Mutating a minibinder against a bacterial acyl-CoA thioesterase

Target, bacterial acyl-CoA thioesterase: MPFLFAVAVAPADIDDLGHASNLVYLRWVQEAARAHSTACGLGREDYLARGEAFVVRRHEIDYLRPAFAGDQLTVETRVAEMGRASSLRKTRILRGAEVLATAATDWAYIDLGRGRAIRIPEDVRARFPVEP

Starting binder: MGYEDLSFEQKIDLEFLDMRLYEAFKRAKKRDPSLSEEDFRRASNIYLSIVAKKLLAGEKDLDADEYADFDKIFEELAKKVRSR

Predicted starting complex, target first:
Amino acid sequence: MPFLFAVAVAPADIDDLGHASNLVYLRWVQEAARAHSTACGLGREDYLARGEAFVVRRHEIDYLRPAFAGDQLTVETRVAEMGRASSLRKTRILRGAEVLATAATDWAYIDLGRGRAIRIPEDVRARFPVEP
Amino acid sequence: MGYEDLSFEQKIDLEFLDMRLYEAFKRAKKRDPSLSEEDFRRASNIYLSIVAKKLLAGEKDLDADEYADFDKIFEELAKKVRSR
Repeated sequence: MPFLFAVAVAPADIDDLGHASNLVYLRWVQEAARAHSTACGLGREDYLARGEAFVVRRHEIDYLRPAFAGDQLTVETRVAEMGRASSLRKTRILRGAEVLATAATDWAYIDLGRGRAIRIPEDVRARFPVEP
Repeated sequence: MGYEDLSFEQKIDLEFLDMRLYEAFKRAKKRDPSLSEEDFRRASNIYLSIVAKKLLAGEKDLDADEYADFDKIFEELAKKVRSR
């Protein structure tokens, strides 16, 4: 069952064209992933204590419809694949039944002190349901 | 031009900076328990956007003295995000 993250589109999210910028969609994708990790028991303090983090390696996003100030959005996100040192996350940004954007994001697991990808620890891997 | 234009190594650096800012938030929250995780999230979004723009403009060194005082950086950002 995918994780649902609520977003209220704020005036600060709106650019000079009167709608949310493409950068804001990417921010929502990443915020939803972080919220999902927290709900699975791995928040910022847990990653800090480990000195490890998931970091975006590759991100693909299709921008389908604009978002406007006052919109109430649902960001639906799931881990579609869990590899040895990375995970593939799939995300949809929804306004009711309308899909505003879809994303596929490859997250590498990094030892921050070394700046290098490492194997996802078993206890981290076990926190996330995998939903193909 | 934004986060997606950064190199993978620069994205790792941003995550490191986010963690440093989070440590500052935790210290600030001890003094002001009304600070929330949402306040941190908004502050971090602003901070990392600024850093990303500097990196894309050709500033390559993220450990410059201008980033040394995360307590001051967070306090300034917290005031900004809470005044909205």

All structures and effects here are computed rather than measured, with each outcome drawn from a comparison of predicted interfaces.

1. True or false: M19H with R41K would boost the binder's affinity for the target? Prediction: False; affinity falls sharply. In the starting binder, Met19 on the first helix nestles against target Tyr47, Leu48 and Leu112, while Arg41 on the second forms a salt bridge with target Glu31. The candidate cannot be placed reliably on the target. Histidine may fit worse than flexible methionine, or lysine may pair less well with Glu31. The starting design remains the incumbent.

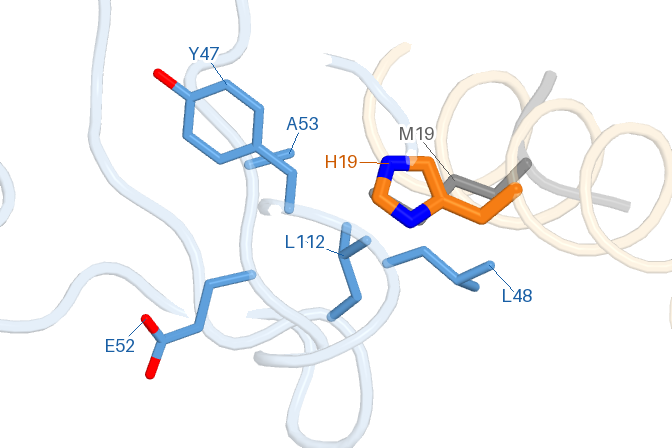
Binder mutation M19H, with the old side chain in gray, the new one in orange and target Tyr47, Leu48, Glu52, Ala53 and Leu112 in blue. The close-ups each come from a single predicted structure, whose polar contacts are dashed; some don't hold up in repeat predictions, and the text doesn't count them.

2. Does K11Q with N45E hurt binding? Prediction: Yes, badly. Binder Lys11, on the first helix, only grazes target Val55 and Val56, and Asn45, on the second, hydrogen-bonds to target Glu31. No dependable bound arrangement emerges after the change. A glutamate facing Glu31 would plausibly be repelled, though K11Q may contribute too.

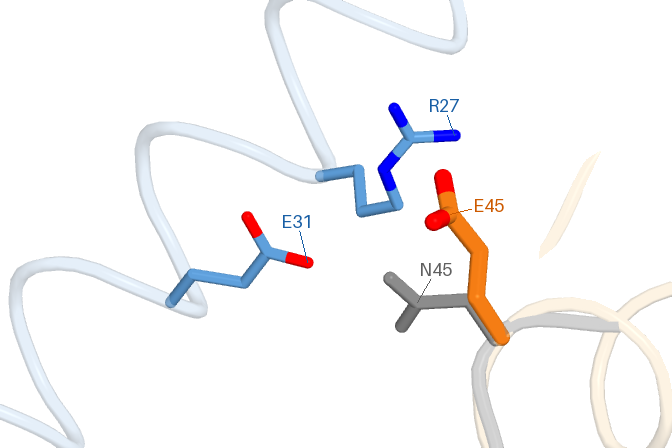
N45E near target Arg27 and Glu31, with the candidate laid onto the incumbent's pose.

3. Would the binder bind better or worse after Y3E and E15G? Prediction: Far worse, apparently. Binder Tyr3, in the opening loop, rests against target Gln30 and Val56. Glu15, on the first helix, pairs with target Arg34 and lies along Ala53, Val55 and Leu112. The candidate's placement is uncertain, but glycine cannot supply that salt bridge and tends to loosen helices, while glutamate lacks tyrosine's aromatic surface.

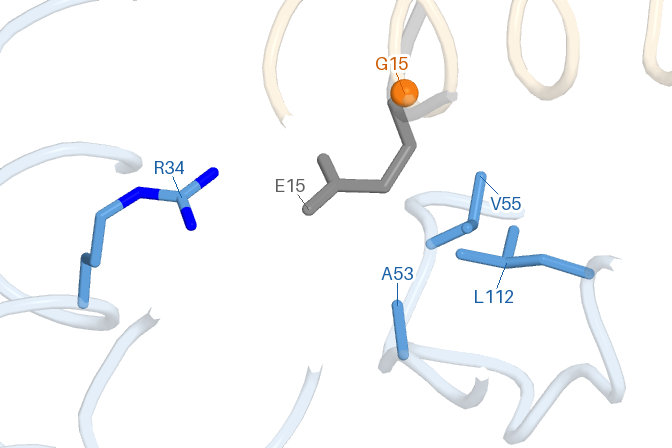
E15G near target Arg34, Ala53, Val55 and Leu112, with the candidate laid onto the incumbent's pose.

4. Would the K11R and M19Q variant be a stronger or a weaker candidate for binding? Prediction: Stronger, it seems. Where binder Lys11 made only glancing contact, Arg11 hydrogen-bonds to the backbone of target Val56. Gln19 keeps methionine's packing against target Leu48 and Leu112 and bonds to the backbone of Tyr47 and Glu52. Both side chains probably suit exposed backbone groups, though neither can be credited separately. Elsewhere, binder Lys26 gains contact with target Glu45, and binder Asn45 loses its bond to Glu31. This candidate becomes the incumbent.

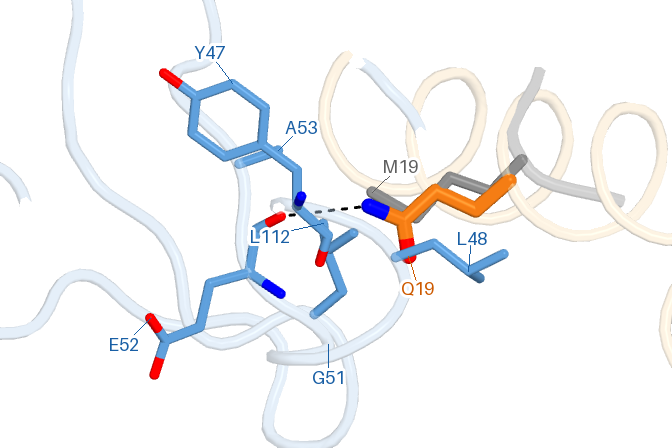
M19Q among target Tyr47, Leu48, Gly51, Glu52, Ala53 and Leu112.

5. Consider F8Q with R20Y. Does the pair raise, lower or preserve binding? Prediction: It lowers binding greatly. On the binder's first helix, Phe8 sits against target Val55, Val56, Arg57, Ala108 and Ile110, whereas Arg20 just brushes target Leu48. The candidate has no convincing position on the target. Putting a polar amide in place of the ring on this largely hydrophobic strand surface is the likelier cause, although R20Y cannot be excluded.

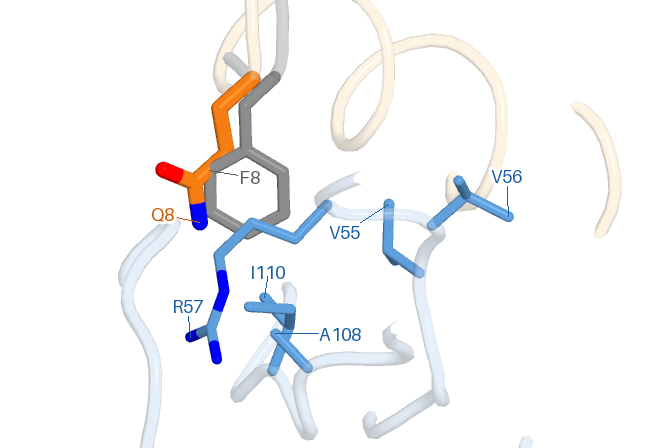
F8Q near target Val55, Val56, Arg57, Ala108 and Ile110, with the candidate overlaid on the incumbent's pose.

6. True or false: K30E with N45V would boost affinity? Prediction: False; affinity drops steeply. Binder Lys30, on the first helix, has no lasting target contact, and in this incumbent Asn45 only skims target Arg27 and Glu31. The candidate yields no reliable complex, which such sparse contacts do not explain. Valine's poor fit in helices or the charge reversal at position 30 might matter.

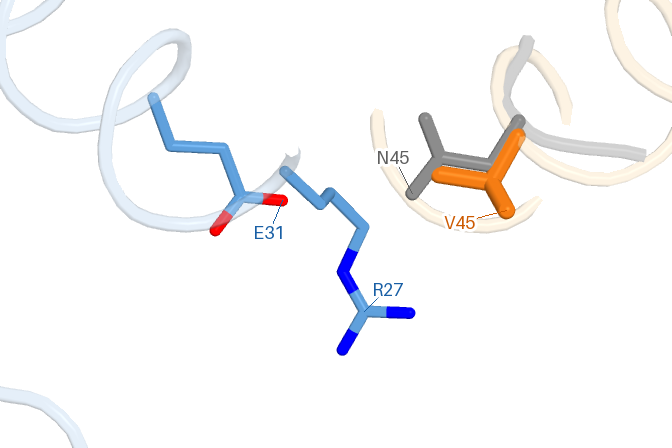
N45V near target Arg27 and Glu31, with the candidate overlaid on the incumbent's pose.

7. Does D13E with F16Q hurt binding? Prediction: No, it helps. Both positions lie on the binder's first helix, and neither aspartate nor glutamate at 13 holds a target contact. Phe16 scarcely reaches target Leu112, but Gln16 lies against it and hydrogen-bonds to its backbone. That bond is a plausible source of the gain, though the two mutations are not separated. Both pass into the new incumbent.

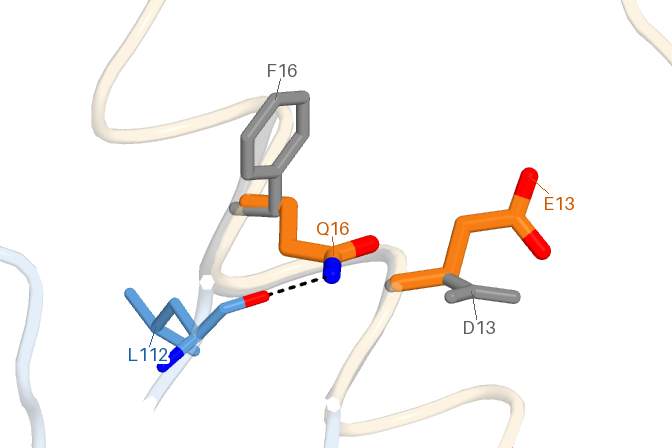
F16Q and D13E, shown with target Leu112.

8. Would the binder bind better or worse after Y3K? Prediction: Neither; it should be similar. Binder Tyr3 leans on target Gln30 and Val56, while Lys3 finds no stable partner. The loop's packing therefore appears dispensable in this design, and the incumbent stays.

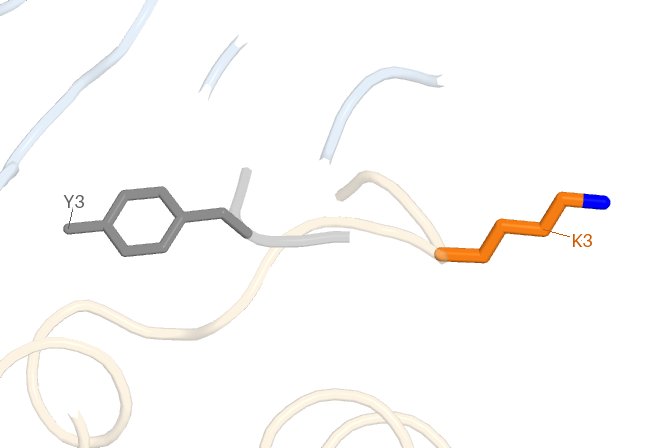
Y3K, with the incumbent laid onto the candidate's pose and no target residue near enough to draw.

9. Would the binder's L48T variant be a stronger or a weaker candidate? Prediction: Stronger, it seems. Binder position 48, on the second helix, makes no persistent target contact as leucine or as threonine. Elsewhere, binder Gln19 loses its hydrogen bond to the backbone of target Tyr47. The contacts do not explain the improvement, which may arise indirectly from how the binder's helices sit. L48T joins the incumbent.

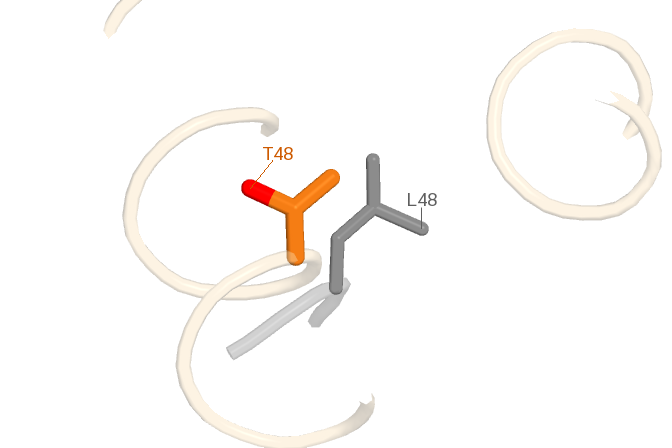
Binder mutation L48T, with no target residue close enough to show.

10. Consider R42E with Y47R in the binder. Does the pair raise, lower or preserve binding? Prediction: It lowers binding severely. Neither second-helix position engages the target steadily, before or after. However, target Glu31 loses both its salt bridge with binder Arg41 and its hydrogen bond with binder Asn45, a bond present again in the incumbent. The mutations may disturb the helix that presents those neighbours.

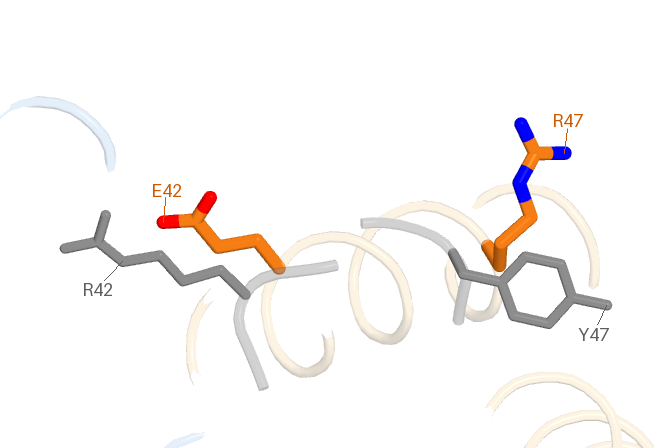
Binder mutations R42E and Y47R, with no target residue in drawing range.

11. True or false: Y3K with R42E would boost affinity? Prediction: False; affinity goes down. In this incumbent, binder Tyr3 touches target Leu26, Gln30 and Val56 and hydrogen-bonds to Gln30. Lys3 keeps none of this. Position 42 still has no regular partner, but binder Arg41 and Asn45 again lose their bonds to target Glu31. Since Y3K was neutral earlier, either the tyrosine matters more in this incumbent or R42E plausibly contributes.

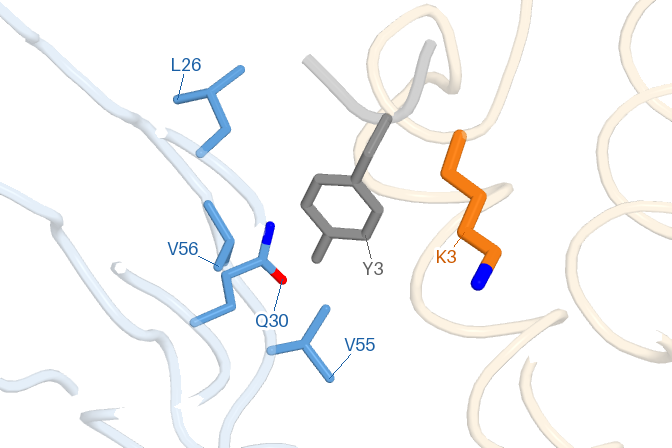
Y3K beside target Leu26, Gln30, Val55 and Val56.

12. Does R11H with Q16G hurt binding? Prediction: Yes, a great deal. Binder Arg11 and Gln16 bond to the backbone of target Val56 and Leu112, respectively, whereas His11 and Gly16 merely graze those sites. Histidine probably lacks the reach, and glycine has no side chain to offer. Packing also disappears between binder Tyr3, Ile12 and Lys26 and target Val56, Gly115 and Glu45, respectively, suggesting a wider loosening.

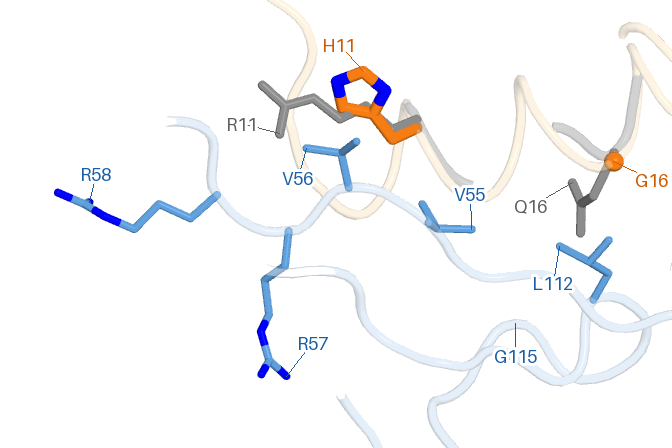
R11H and Q16G with target Val55, Val56, Arg57, Arg58, Leu112 and Gly115.

13. Would the binder bind better or worse after R42E alone? Prediction: Neither; binding should be much the same. Binder position 42 holds no target contact with either charge, and the incumbent stands. The losses in candidates 10 and 11 thus seem to require Y47R and Y3K, respectively, whether acting alone or together with R42E.

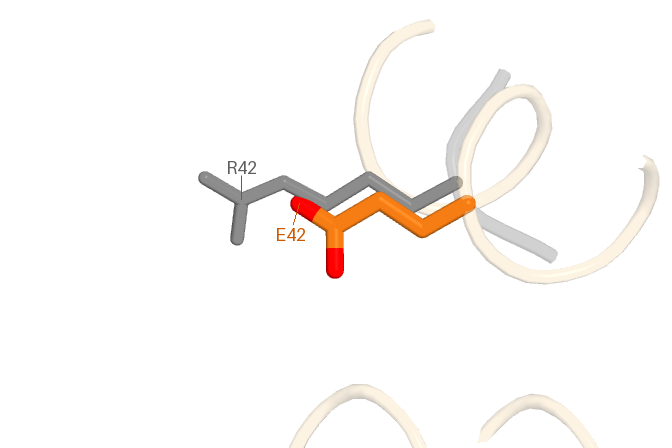
R42E, with no target residue near enough to draw.

14. Would the F8Q and E23D variant be a stronger or a weaker candidate? Prediction: Much weaker, it seems. The binder gives up the Phe8 ring that covers the target's strands and shortens Glu23, a first-helix residue resting on target Leu48. No trustworthy bound structure results. Both candidates carrying F8Q fare very poorly, which points to the ring without isolating its effect.

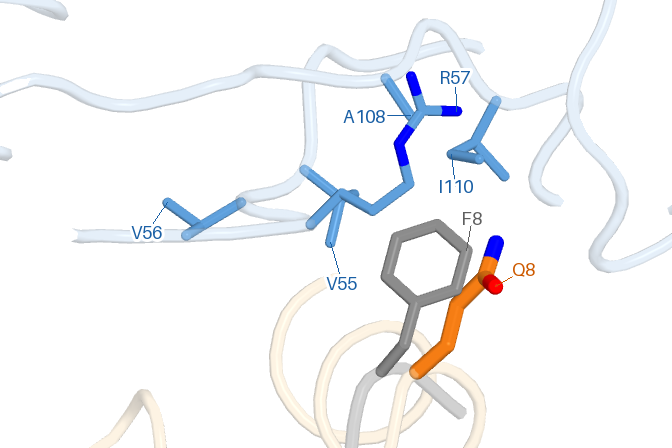
F8Q beside target Val55, Val56, Arg57, Ala108 and Ile110, with the candidate superimposed on the incumbent's pose.

15. Consider E4D with E15K. Does the pair raise, lower or preserve binding? Prediction: It lowers binding sharply. Binder Glu4, in the opening loop, hardly meets target Leu23 and Leu26, but Glu15 forms the salt bridge with target Arg34. The candidate's binding position is unresolved. Lysine would set one positive charge against another, and losing the bridge could account for both this result and candidate 3, though each carries a second mutation.

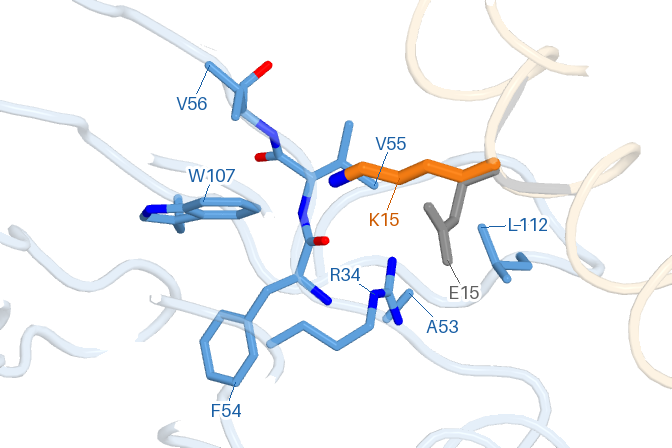
E15K near target residues including Arg34, Ala53, Val55 and Leu112, with the candidate superimposed on the incumbent's pose.

16. True or false: D39L would boost affinity? Prediction: False; affinity stays level. Neither aspartate nor leucine at this position on the binder's second helix keeps contact with the target, so the added hydrophobic surface presumably has nothing there to cover. The mutation is not kept.

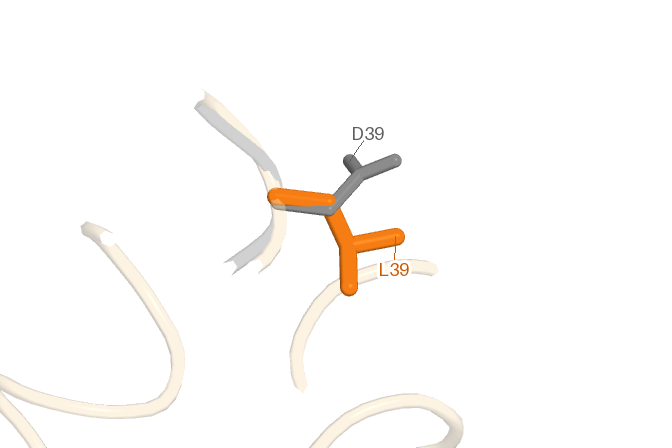
D39L, with no target residue close enough to show.

17. Does S36T hurt binding? Prediction: No, binding is essentially unchanged. Binder Ser36 lies in the loop between the first two helices, with no sustained target contact. Threonine retains the hydroxyl, adds a methyl group and likewise finds no partner. The incumbent stays.

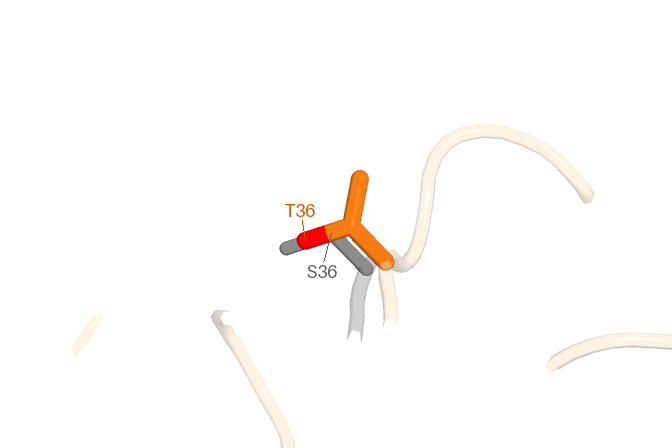
S36T, with no target residue in drawing range.

The best design carries K11R, D13E, F16Q, M19Q and L48T. It is predicted to bind far better than the starting binder, with a confidently modelled interface.

Final binder: MGYEDLSFEQRIELEQLDQRLYEAFKRAKKRDPSLSEEDFRRASNIYTSIVAKKLLAGEKDLDADEYADFDKIFEELAKKVRSR

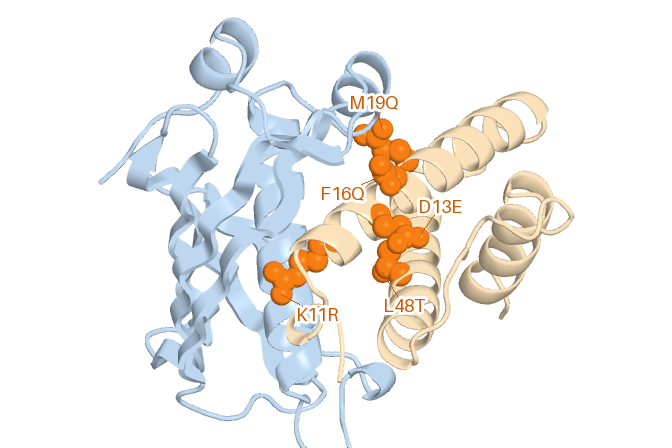
The whole final complex, with the target in pale blue, the binder in pale orange and the side chains that differ from the start as orange spheres.

The predictions favor a binder whose first helix combines hydrophobic packing with hydrogen bonds to the target's backbone. Aromatic Phe8 and aliphatic Ile12 cover the patch around target Val55 and Ile110. Long polar side chains, Arg11, Gln16 and Gln19, reach the backbone of target Val56, Leu112 and Glu52, respectively.

Complementary charges surround these contacts: binder Glu15 and Asp18 meet target Arg34 and Arg44, while binder Lys26 and Arg41 meet target Glu45 and Glu31. The neutral amide of binder Asn45 also bonds to Glu31, and binder Tyr3, Tyr22, Glu23 and Phe40 add packing. Threonine is favored over leucine at binder position 48, for reasons the contacts leave open.

The warnings come from paired mutations, so they are tentative for any one position. The predictions favor keeping the ring at binder position 8 and the negative charge at 15, and avoiding histidine at 11 or 19, glycine at 16, glutamate or valine at 45, and arginine at 47.